Changing a minibinder against a Picrophilus torridus peroxiredoxin

A proline in the first turn of a helix marks the binding site on the thioredoxin domain of Peroxiredoxin 1 from Picrophilus torridus. Aromatic, polar and charged side chains surrounded it in the model. All structures here were computed, and every verdict on binding is a prediction drawn from a modeled interface, not a measurement.

Target sequence: PLIGEKFPEMEVVTNLGNIKLPDDFKGKWFVLFSHPGDFTPVCTTEFFSFAKHHDDFKKLNTELIGLSVDSKISHIEWINWIKQNLKIDIKFPIIADPMGHVATKLGMIQAQSATQTVRAVFIVDDRSTIRAILYYPMETGRNISEILRLIKSLQM

Starting binder, 86 residues: MLEVVLLRNDEIRVYYVDVEDDSEESVRRALRRLLKRVLGKDFSEEDLNKIEIDMSHISNGKYRPISRSFNYDDDDDLPLFGFIRR

Predicted complex (target, then binder):
């Protein structure tokens, strides 16, 4: 999908229950962000950073949703590990996409590998319109302050 | 080879440094060299001494965490993950 389009309708499984996108977030902004894999160093550091800033997103009427090909059980165990070892609670849902259907529908599959999700960020406004899309290669992490800055700019 | 992931000022950077062996001493020497290079004037031995080295195994078998920072000060955030990459 492209900037300016409605976020495509889908029902997804998360570690916190099933969600219908975009309808369950109507009236709120949301940031859907994908990661290559649970329990990896860059992804773990990114989730730490998103969690550290979770209240900042809430102040902007914005919800967070993660996405990867890992299973629901993997997500649950990873969040427990982060809580125990990094002392931070991940309270936003993470979509379990083991068949890659969500990632494919959103165009997140790398040309070289059909099974790996790129690092992507979809910023969706309170009318379910895609306002920004950011793509990152696997070798770099995302700057959460930049995502916050962008949302603030778009809401002005 | 040591893979170090540094979160600083909300920026995540990945570095690769050589270590002589898996001993804590060799890892700490490699971290000192890296942090002096990356932080420059901001480097402090105090920050290096705060780093806990944990040889725990991460479940996918590919990574072993060897370093963590737990400093969560609002404006002085230096989480560090060091992993031996096999």
């Amino acid at each position: 999908p492209l900037i300016g389009e409605k976020f495509p309708e889908m029902e997804v499984v998360t570690n916190l229950g099933n969600i219908k996108l975009p309808d369950d977030f109507k009236g709120k902004w949301f940031v859907l962000f994908s990661h290559p894999g649970d329990f990896t160093p860059v992804c773990t550091t990114e989730f730490f950073s998103f969690a550290k800033h979770h209240d900042d997103f809430k102040k902007l009427n914005t919800e967070l949703i993660g996405l990867s090909v890992d299973s629901k059980i993997s997500h649950i165990e990873w969040i427990n590990w982060i809580k125990q070892n990094l002392k931070i609670d991940i309270k936003f849902p993470i979509i379990a996409d083991p068949m890659g259907h969500v990632a494919t529908k959103l165009g997140m599959i790398q040309a070289q590998s059909a099974t790996q999700t790129v690092r992507a960020v979809f910023i969706v406004d309170d009318r379910s319109t895609i306002r920004a899309i950011l793509y990152y290669p696997m070798e770099t992490g995302r700057n959460i302050s930049e995502i916050l800055r962008l949302i603030k700019s778009l809401q002005m | 080879m040591l893979e170090v992931v540094l979160l600083r000022n909300d920026e995540i950077r990945v570095y690769y440094v050589d270590v002589e062996d898996d001993s804590e001493e060799s890892v700490r020497r490699a971290l000192r060299r890296l942090l002096k290079r990356v932080l420059g004037k901001d480097f402090s031995e105090e920050d290096l001494n705060k780093i806990e080295i944990d040889m725990s195994h991460i479940s996918n078998g590919k990574y072993r965490p060897i370093s963590r920072s737990f400093n969560y000060d609002d404006d002085d955030d230096l989480p560090l993950f060091g992993f031996i990459r096999r």

Each variant was made from the best design so far, called the template, and compared with it. Changes always refer to binder residues.

1. F83Y, in strand 6, left predicted binding unchanged. Phenylalanine had rested against the target's P41, and tyrosine did the same. Either ring can cover a proline, and the added hydroxyl apparently contributed little. The starting design remained the template.

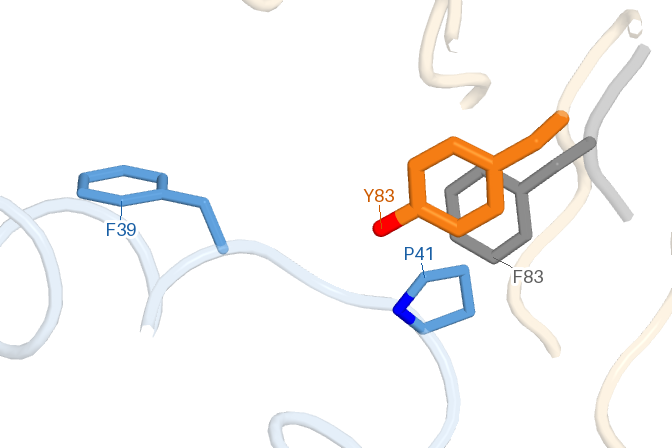
F83Y near target F39 and P41, with the old side chain gray, the new one orange and the target's residues blue. In every panel, a dashed line is a polar contact in that particular model; the text counts only contacts that most of the models share.

2. With D10R in a loop and D77F in strand 6, predicted affinity fell. D10 had packed against and hydrogen-bonded to target H53 and S145, while D77 had only grazed target F48 and K52. The variant could not be placed reliably. Arginine cannot accept hydrogen bonds as aspartate does, which may have mattered, but either change could have been responsible. Both were dropped.

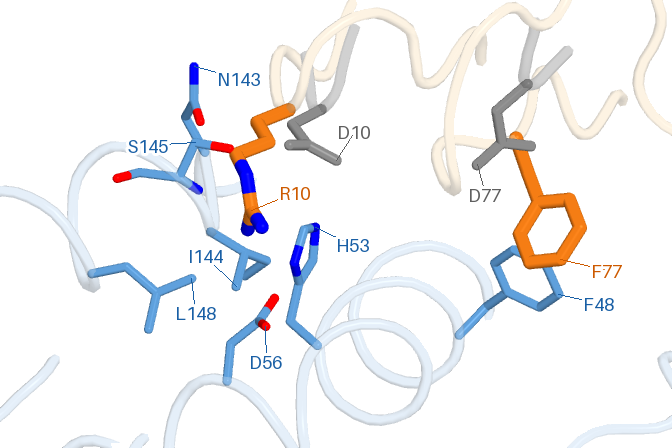
D10R and D77F, laid onto the earlier pose, with target F48, H53, D56, N143, I144, S145 and L148.

3. L7T, in strand 1, was expected to hurt. Leucine had lain across T45, F48 and S49 on a target helix, and with threonine the pose became uncertain. The shorter, more polar side chain probably could not cover that patch, so L7 stayed.

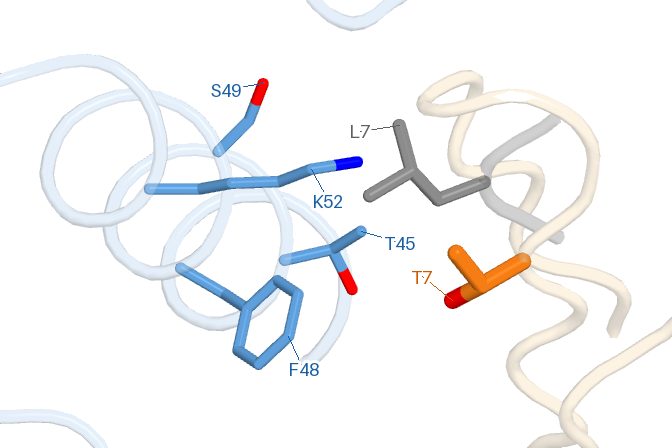
L7T, laid onto the earlier pose, beside target T45, F48, S49 and K52.

4. Pairing D10L with S59V, in strand 3, reduced predicted binding. No dependable pose emerged. S59 had made no consistent target contact, so suspicion fell on position 10, where a leucine side chain could not replace the hydrogen bonds to target H53 and S145. The two effects were not separated, and neither change was kept.

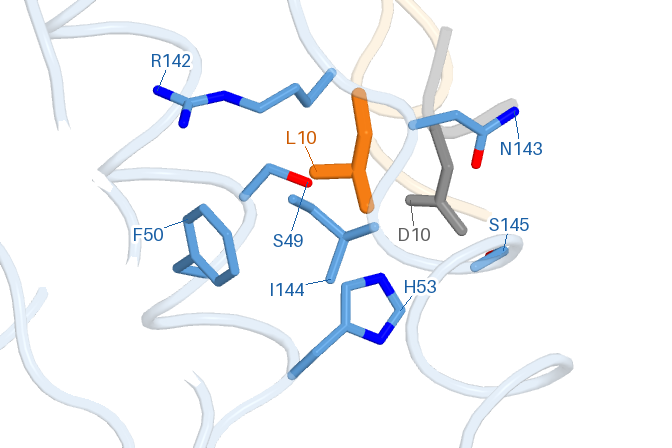
D10L, laid onto the earlier pose, among target S49, F50, H53, R142, N143, I144 and S145.

5. F81V, in strand 6, was predicted to stabilize the complex. Phenylalanine had pressed against target T44, T45 and L86, whereas valine only brushed T45. Reduced contact does not itself explain a gain, though the ring may have been too bulky to let the surrounding strands settle. This variant became the template.

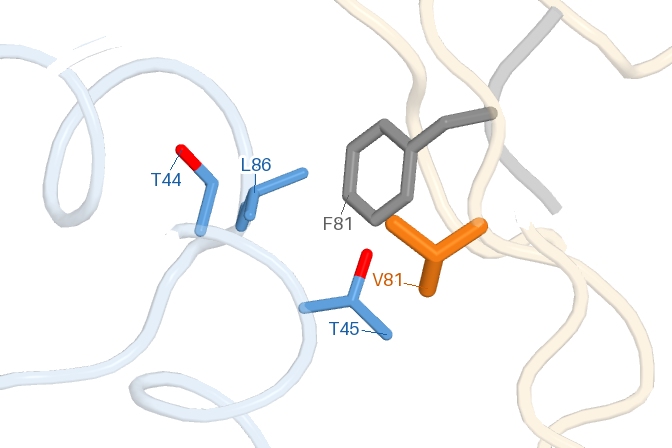
F81V beside target T44, T45 and L86.

6. Predicted affinity fell sharply with V5E, in strand 1. Valine had nestled against target P41, V42 and T45, and the glutamate variant had no trustworthy pose. Burying a carboxylate on this largely nonpolar patch would cost it its contact with water, a likely reason for the loss. V5 was retained.

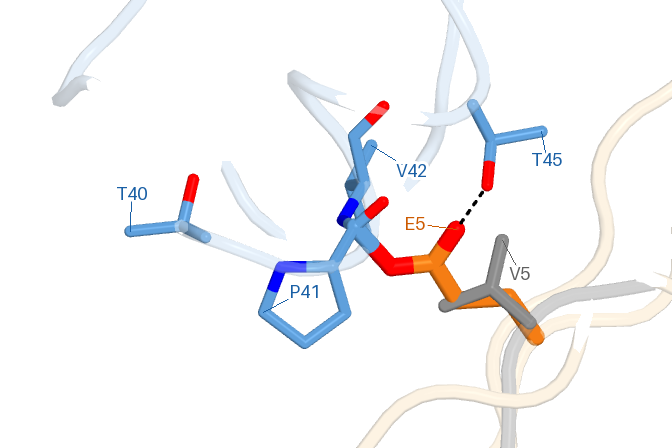
V5E with target T40, P41, V42 and T45.

7. D10L together with Y63T, in strand 4, was expected to hurt badly. The changes removed both the aspartate that bonded to target H53 and S145 and the ring that lay against target T40 and P41, and the binder's placement became uncertain. The loss exceeded that in variant 4, hinting that Y63 mattered, although the templates also differed. The pair was discarded.

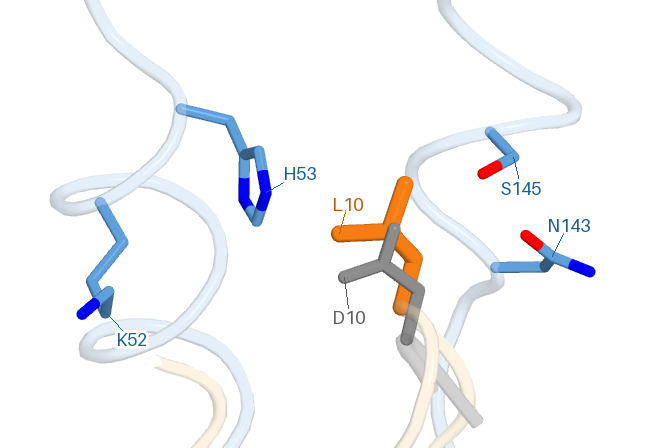
D10L near target K52, H53, N143 and S145.

8. P79V, in strand 6, improved predicted binding. In the template P79 no longer touched the target consistently, and neither did its replacement. Instead the pose shifted: binder H57 met target F39, D76 met target K52 and L78 met target T45, while binder F83 left target P41. Valine suits a strand better than proline, so the benefit may have come through the backbone. The change was carried forward.

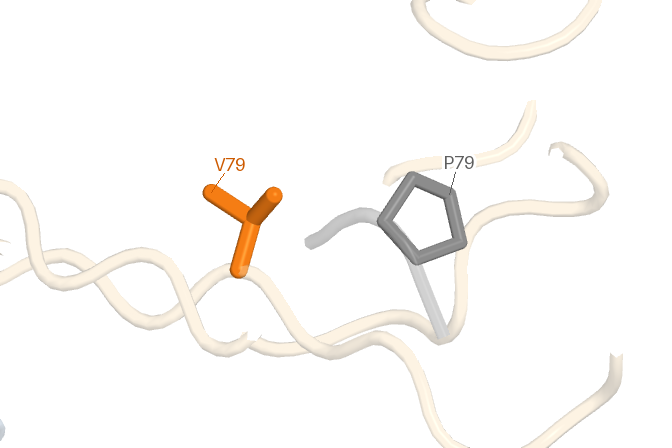
P79V, with the old binder laid onto the new pose and no target residue close enough to draw.

9. The combination of E3L in strand 1 and D76T in strand 6 was predicted to destabilize the complex greatly. E3 had just reached target P41 and V42, and D76 had packed against target K52. Losing an acid beside that lysine could have been costly, but with two changes and no reliable pose the cause remained open. The template stood.

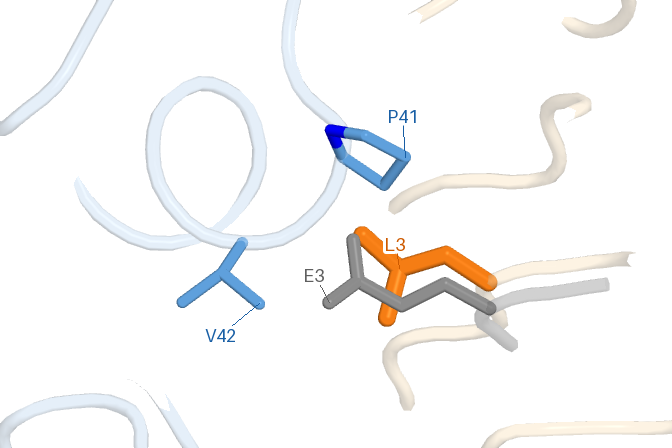
E3L, laid onto the earlier pose, near target P41 and V42.

10. V5Q strongly reduced predicted binding and was rejected. Valine's fit against target P41, V42 and T45 gave way to an uncertain pose. Since neutral glutamine fared much as glutamate had, charge alone was probably not the problem. The spot seemed to exclude long, polar side chains.

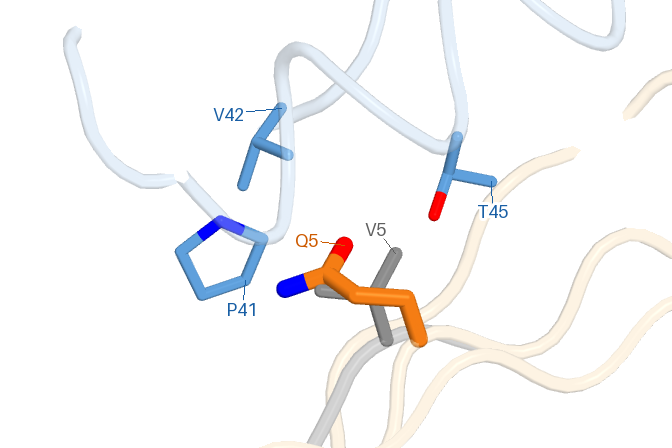
V5Q facing target P41, V42 and T45.

11. When I12L in strand 2 was joined by S67N in strand 5, predicted affinity fell steeply. I12 had sat against target T45, E46 and G141, while S67 had skimmed target W81. The variant found no convincing pose. Leucine branches farther from the backbone than isoleucine, and asparagine is bulkier than serine, so either might have fitted poorly. Neither was adopted.

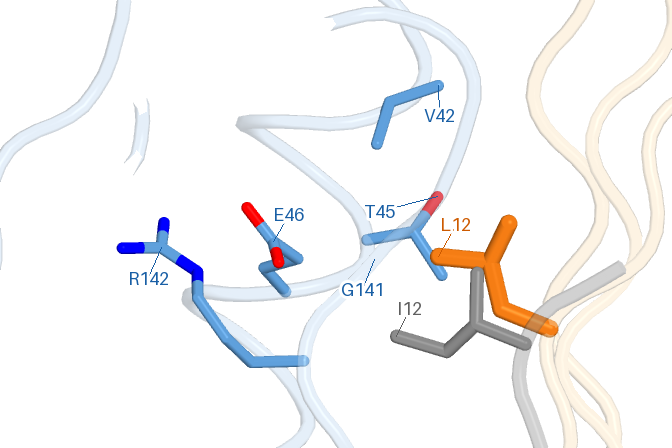
I12L with target V42, T45, E46, G141 and R142.

12. V14I in strand 2, with S59G in strand 3, made no real difference to predicted binding. Isoleucine packed against target V42, E139 and T140, which valine had hardly reached. Position 59 stayed out of steady contact, and binder H57 lost target F39. The gain and loss may have offset each other, and the template was kept.

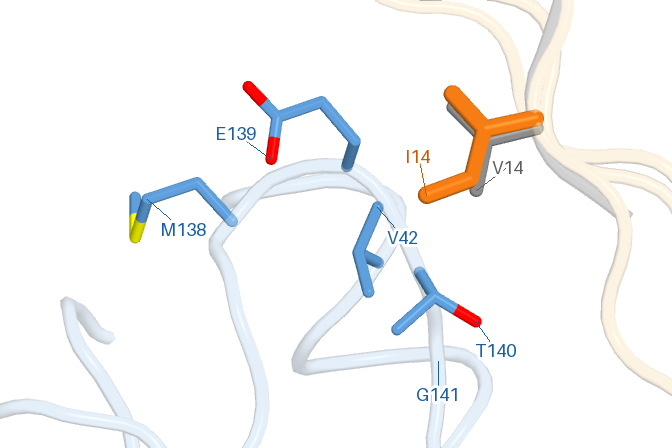
V14I beside target V42, M138, E139, T140 and G141.

13. Predicted binding was also unchanged by I66V, in strand 5. Neither side chain engaged the target consistently. Binder H57 again parted from target F39, suggesting that this contact counted for little. The change was not carried forward.

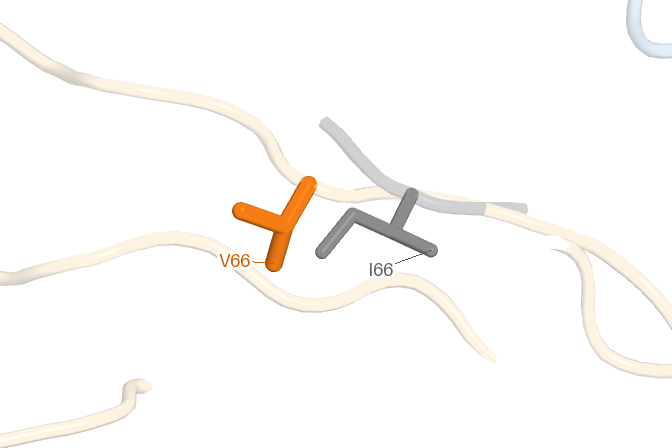
I66V, with no target residue near enough to be drawn.

14. S67A in strand 5 and F83R in strand 6 together raised predicted affinity. Alanine packed against target W81 and L86, where serine had only skimmed W81, and arginine reached target P41, which F83 had left. The pose shifted, bringing binder E3 onto target P41 and L7 onto target S49. Binder D10 traded a salt bridge with target K52 for a backbone hydrogen bond to target N143, while binder H57 and D76 lost target F39 and K52, respectively. A methyl group plausibly suited the hydrophobic patch better than a hydroxyl, and arginine's long stem could lie along the proline. Neither change could be credited alone, and both entered the template.

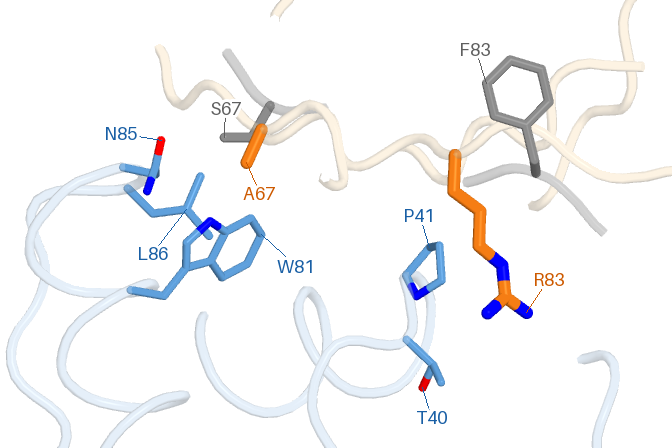
S67A and F83R with target T40, P41, W81, N85 and L86.

15. L7E, in strand 1, was predicted to destabilize the complex severely. Glutamate kept contact with target T45 and formed a salt bridge with target K52, but gave up leucine's packing on target F48 and S49. Binder D10 also lost its backbone bond to target N143. As with threonine, the missing nonpolar cover seemed decisive, and a salt bridge did not make up for it. Leucine was kept.

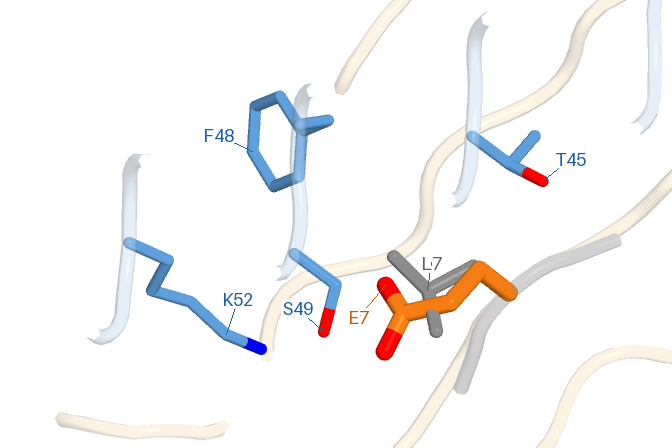
L7E beside target T45, F48, S49 and K52.

16. Predicted binding was reduced by A67R, in strand 5. Arginine lay against target F48 instead of W81 and L86. Binder L7 lost target T45, and binder S69 lost its hydrogen bond to the backbone of target L86. The long, charged side chain probably could not occupy alanine's niche and disturbed the nearby fit. A67 stayed.

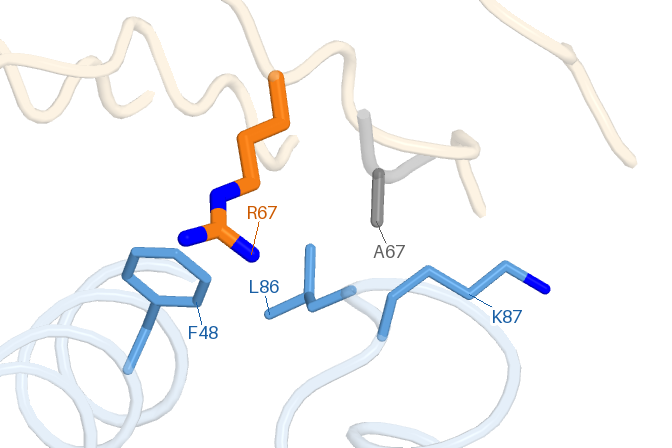
A67R, with the old binder laid onto the new pose, near target F48, L86 and K87.

17. S69K in strand 5, combined with I84M in strand 6, was expected to help. Lysine preserved serine's contact with target F48 but lost both the packing on target L86 and the hydrogen bond to its backbone. Position 84 had no steady target contact before or after, and binder D77 lost a salt bridge with target K52. These contacts did not explain the improvement or show which change produced it. The pair became part of the template.

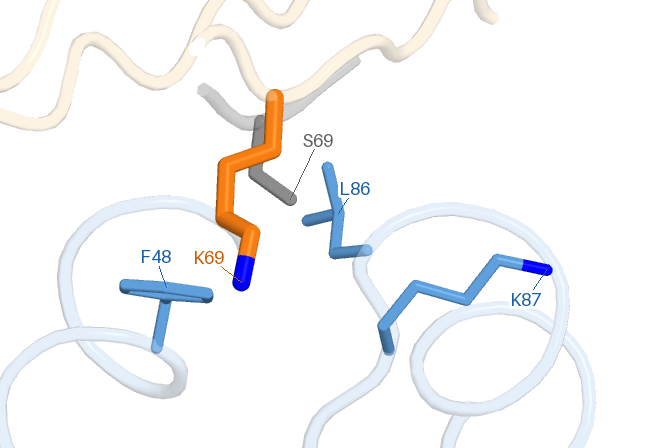
S69K with target F48, L86 and K87.

18. V5A in strand 1 and I66V in strand 5 left predicted affinity about level. Alanine still packed against target P41, V42 and T45, and V66 now grazed target W81. Binder D10 gained packing on target S145, as did V14 on target V42. In this pairing, position 5 tolerated a smaller nonpolar residue, in contrast to the longer polar ones. The template was not replaced.

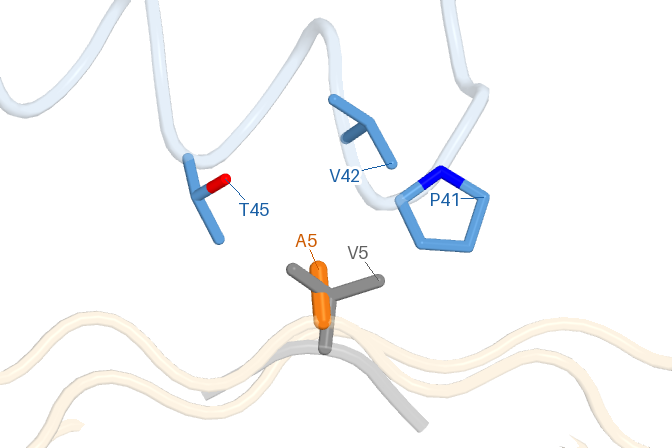
V5A against target P41, V42 and T45.

The best design overall was variant 17, carrying S67A, S69K, P79V, F81V, F83R and I84M. Its predicted binding was far better than that of the start, and its interface was modeled with confidence.

Final sequence: MLEVVLLRNDEIRVYYVDVEDDSEESVRRALRRLLKRVLGKDFSEEDLNKIEIDMSHISNGKYRPIARKFNYDDDDDLVLVGRMRR

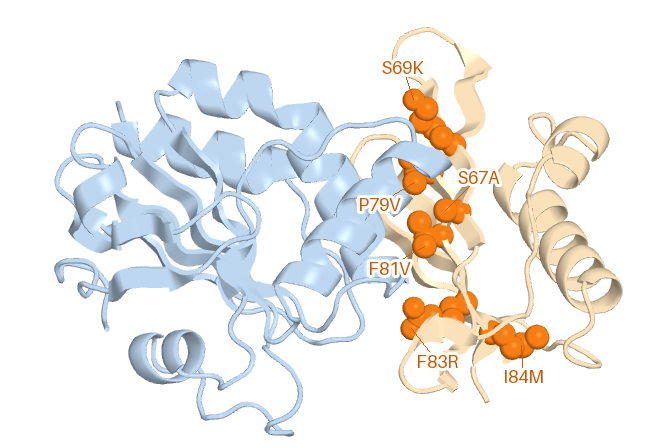
The whole final complex, with the target pale blue, the binder pale orange and side chains that differ from the start as orange spheres.

The predictions favored compact nonpolar side chains along the target helix running from P41 to S49. Binder position 5 needed a small one, valine or perhaps alanine, against target P41, V42 and T45. Position 7 did best with leucine across target T45, F48 and S49. Valine was preferred at 79 and 81, and in the final model V79 reached target F48 and L86 while V81 met target P41, T44 and T45. Alanine at 67 suited target W81 and L86.

Binder I12, against target T45, E46 and G141, and D10, hydrogen-bonded to target H53 and S145, appeared worth preserving, though they were only changed in pairs. Binder E3 and R83 on target P41, K69 on target F48, I58 on target F39, and P65 on target F39 and W81 completed the interface. The predictions argued against long polar residues at 5, threonine or glutamate at 7, arginine at 67 and a bulky ring at 81, and against giving up leucine's packing for a salt bridge to target K52.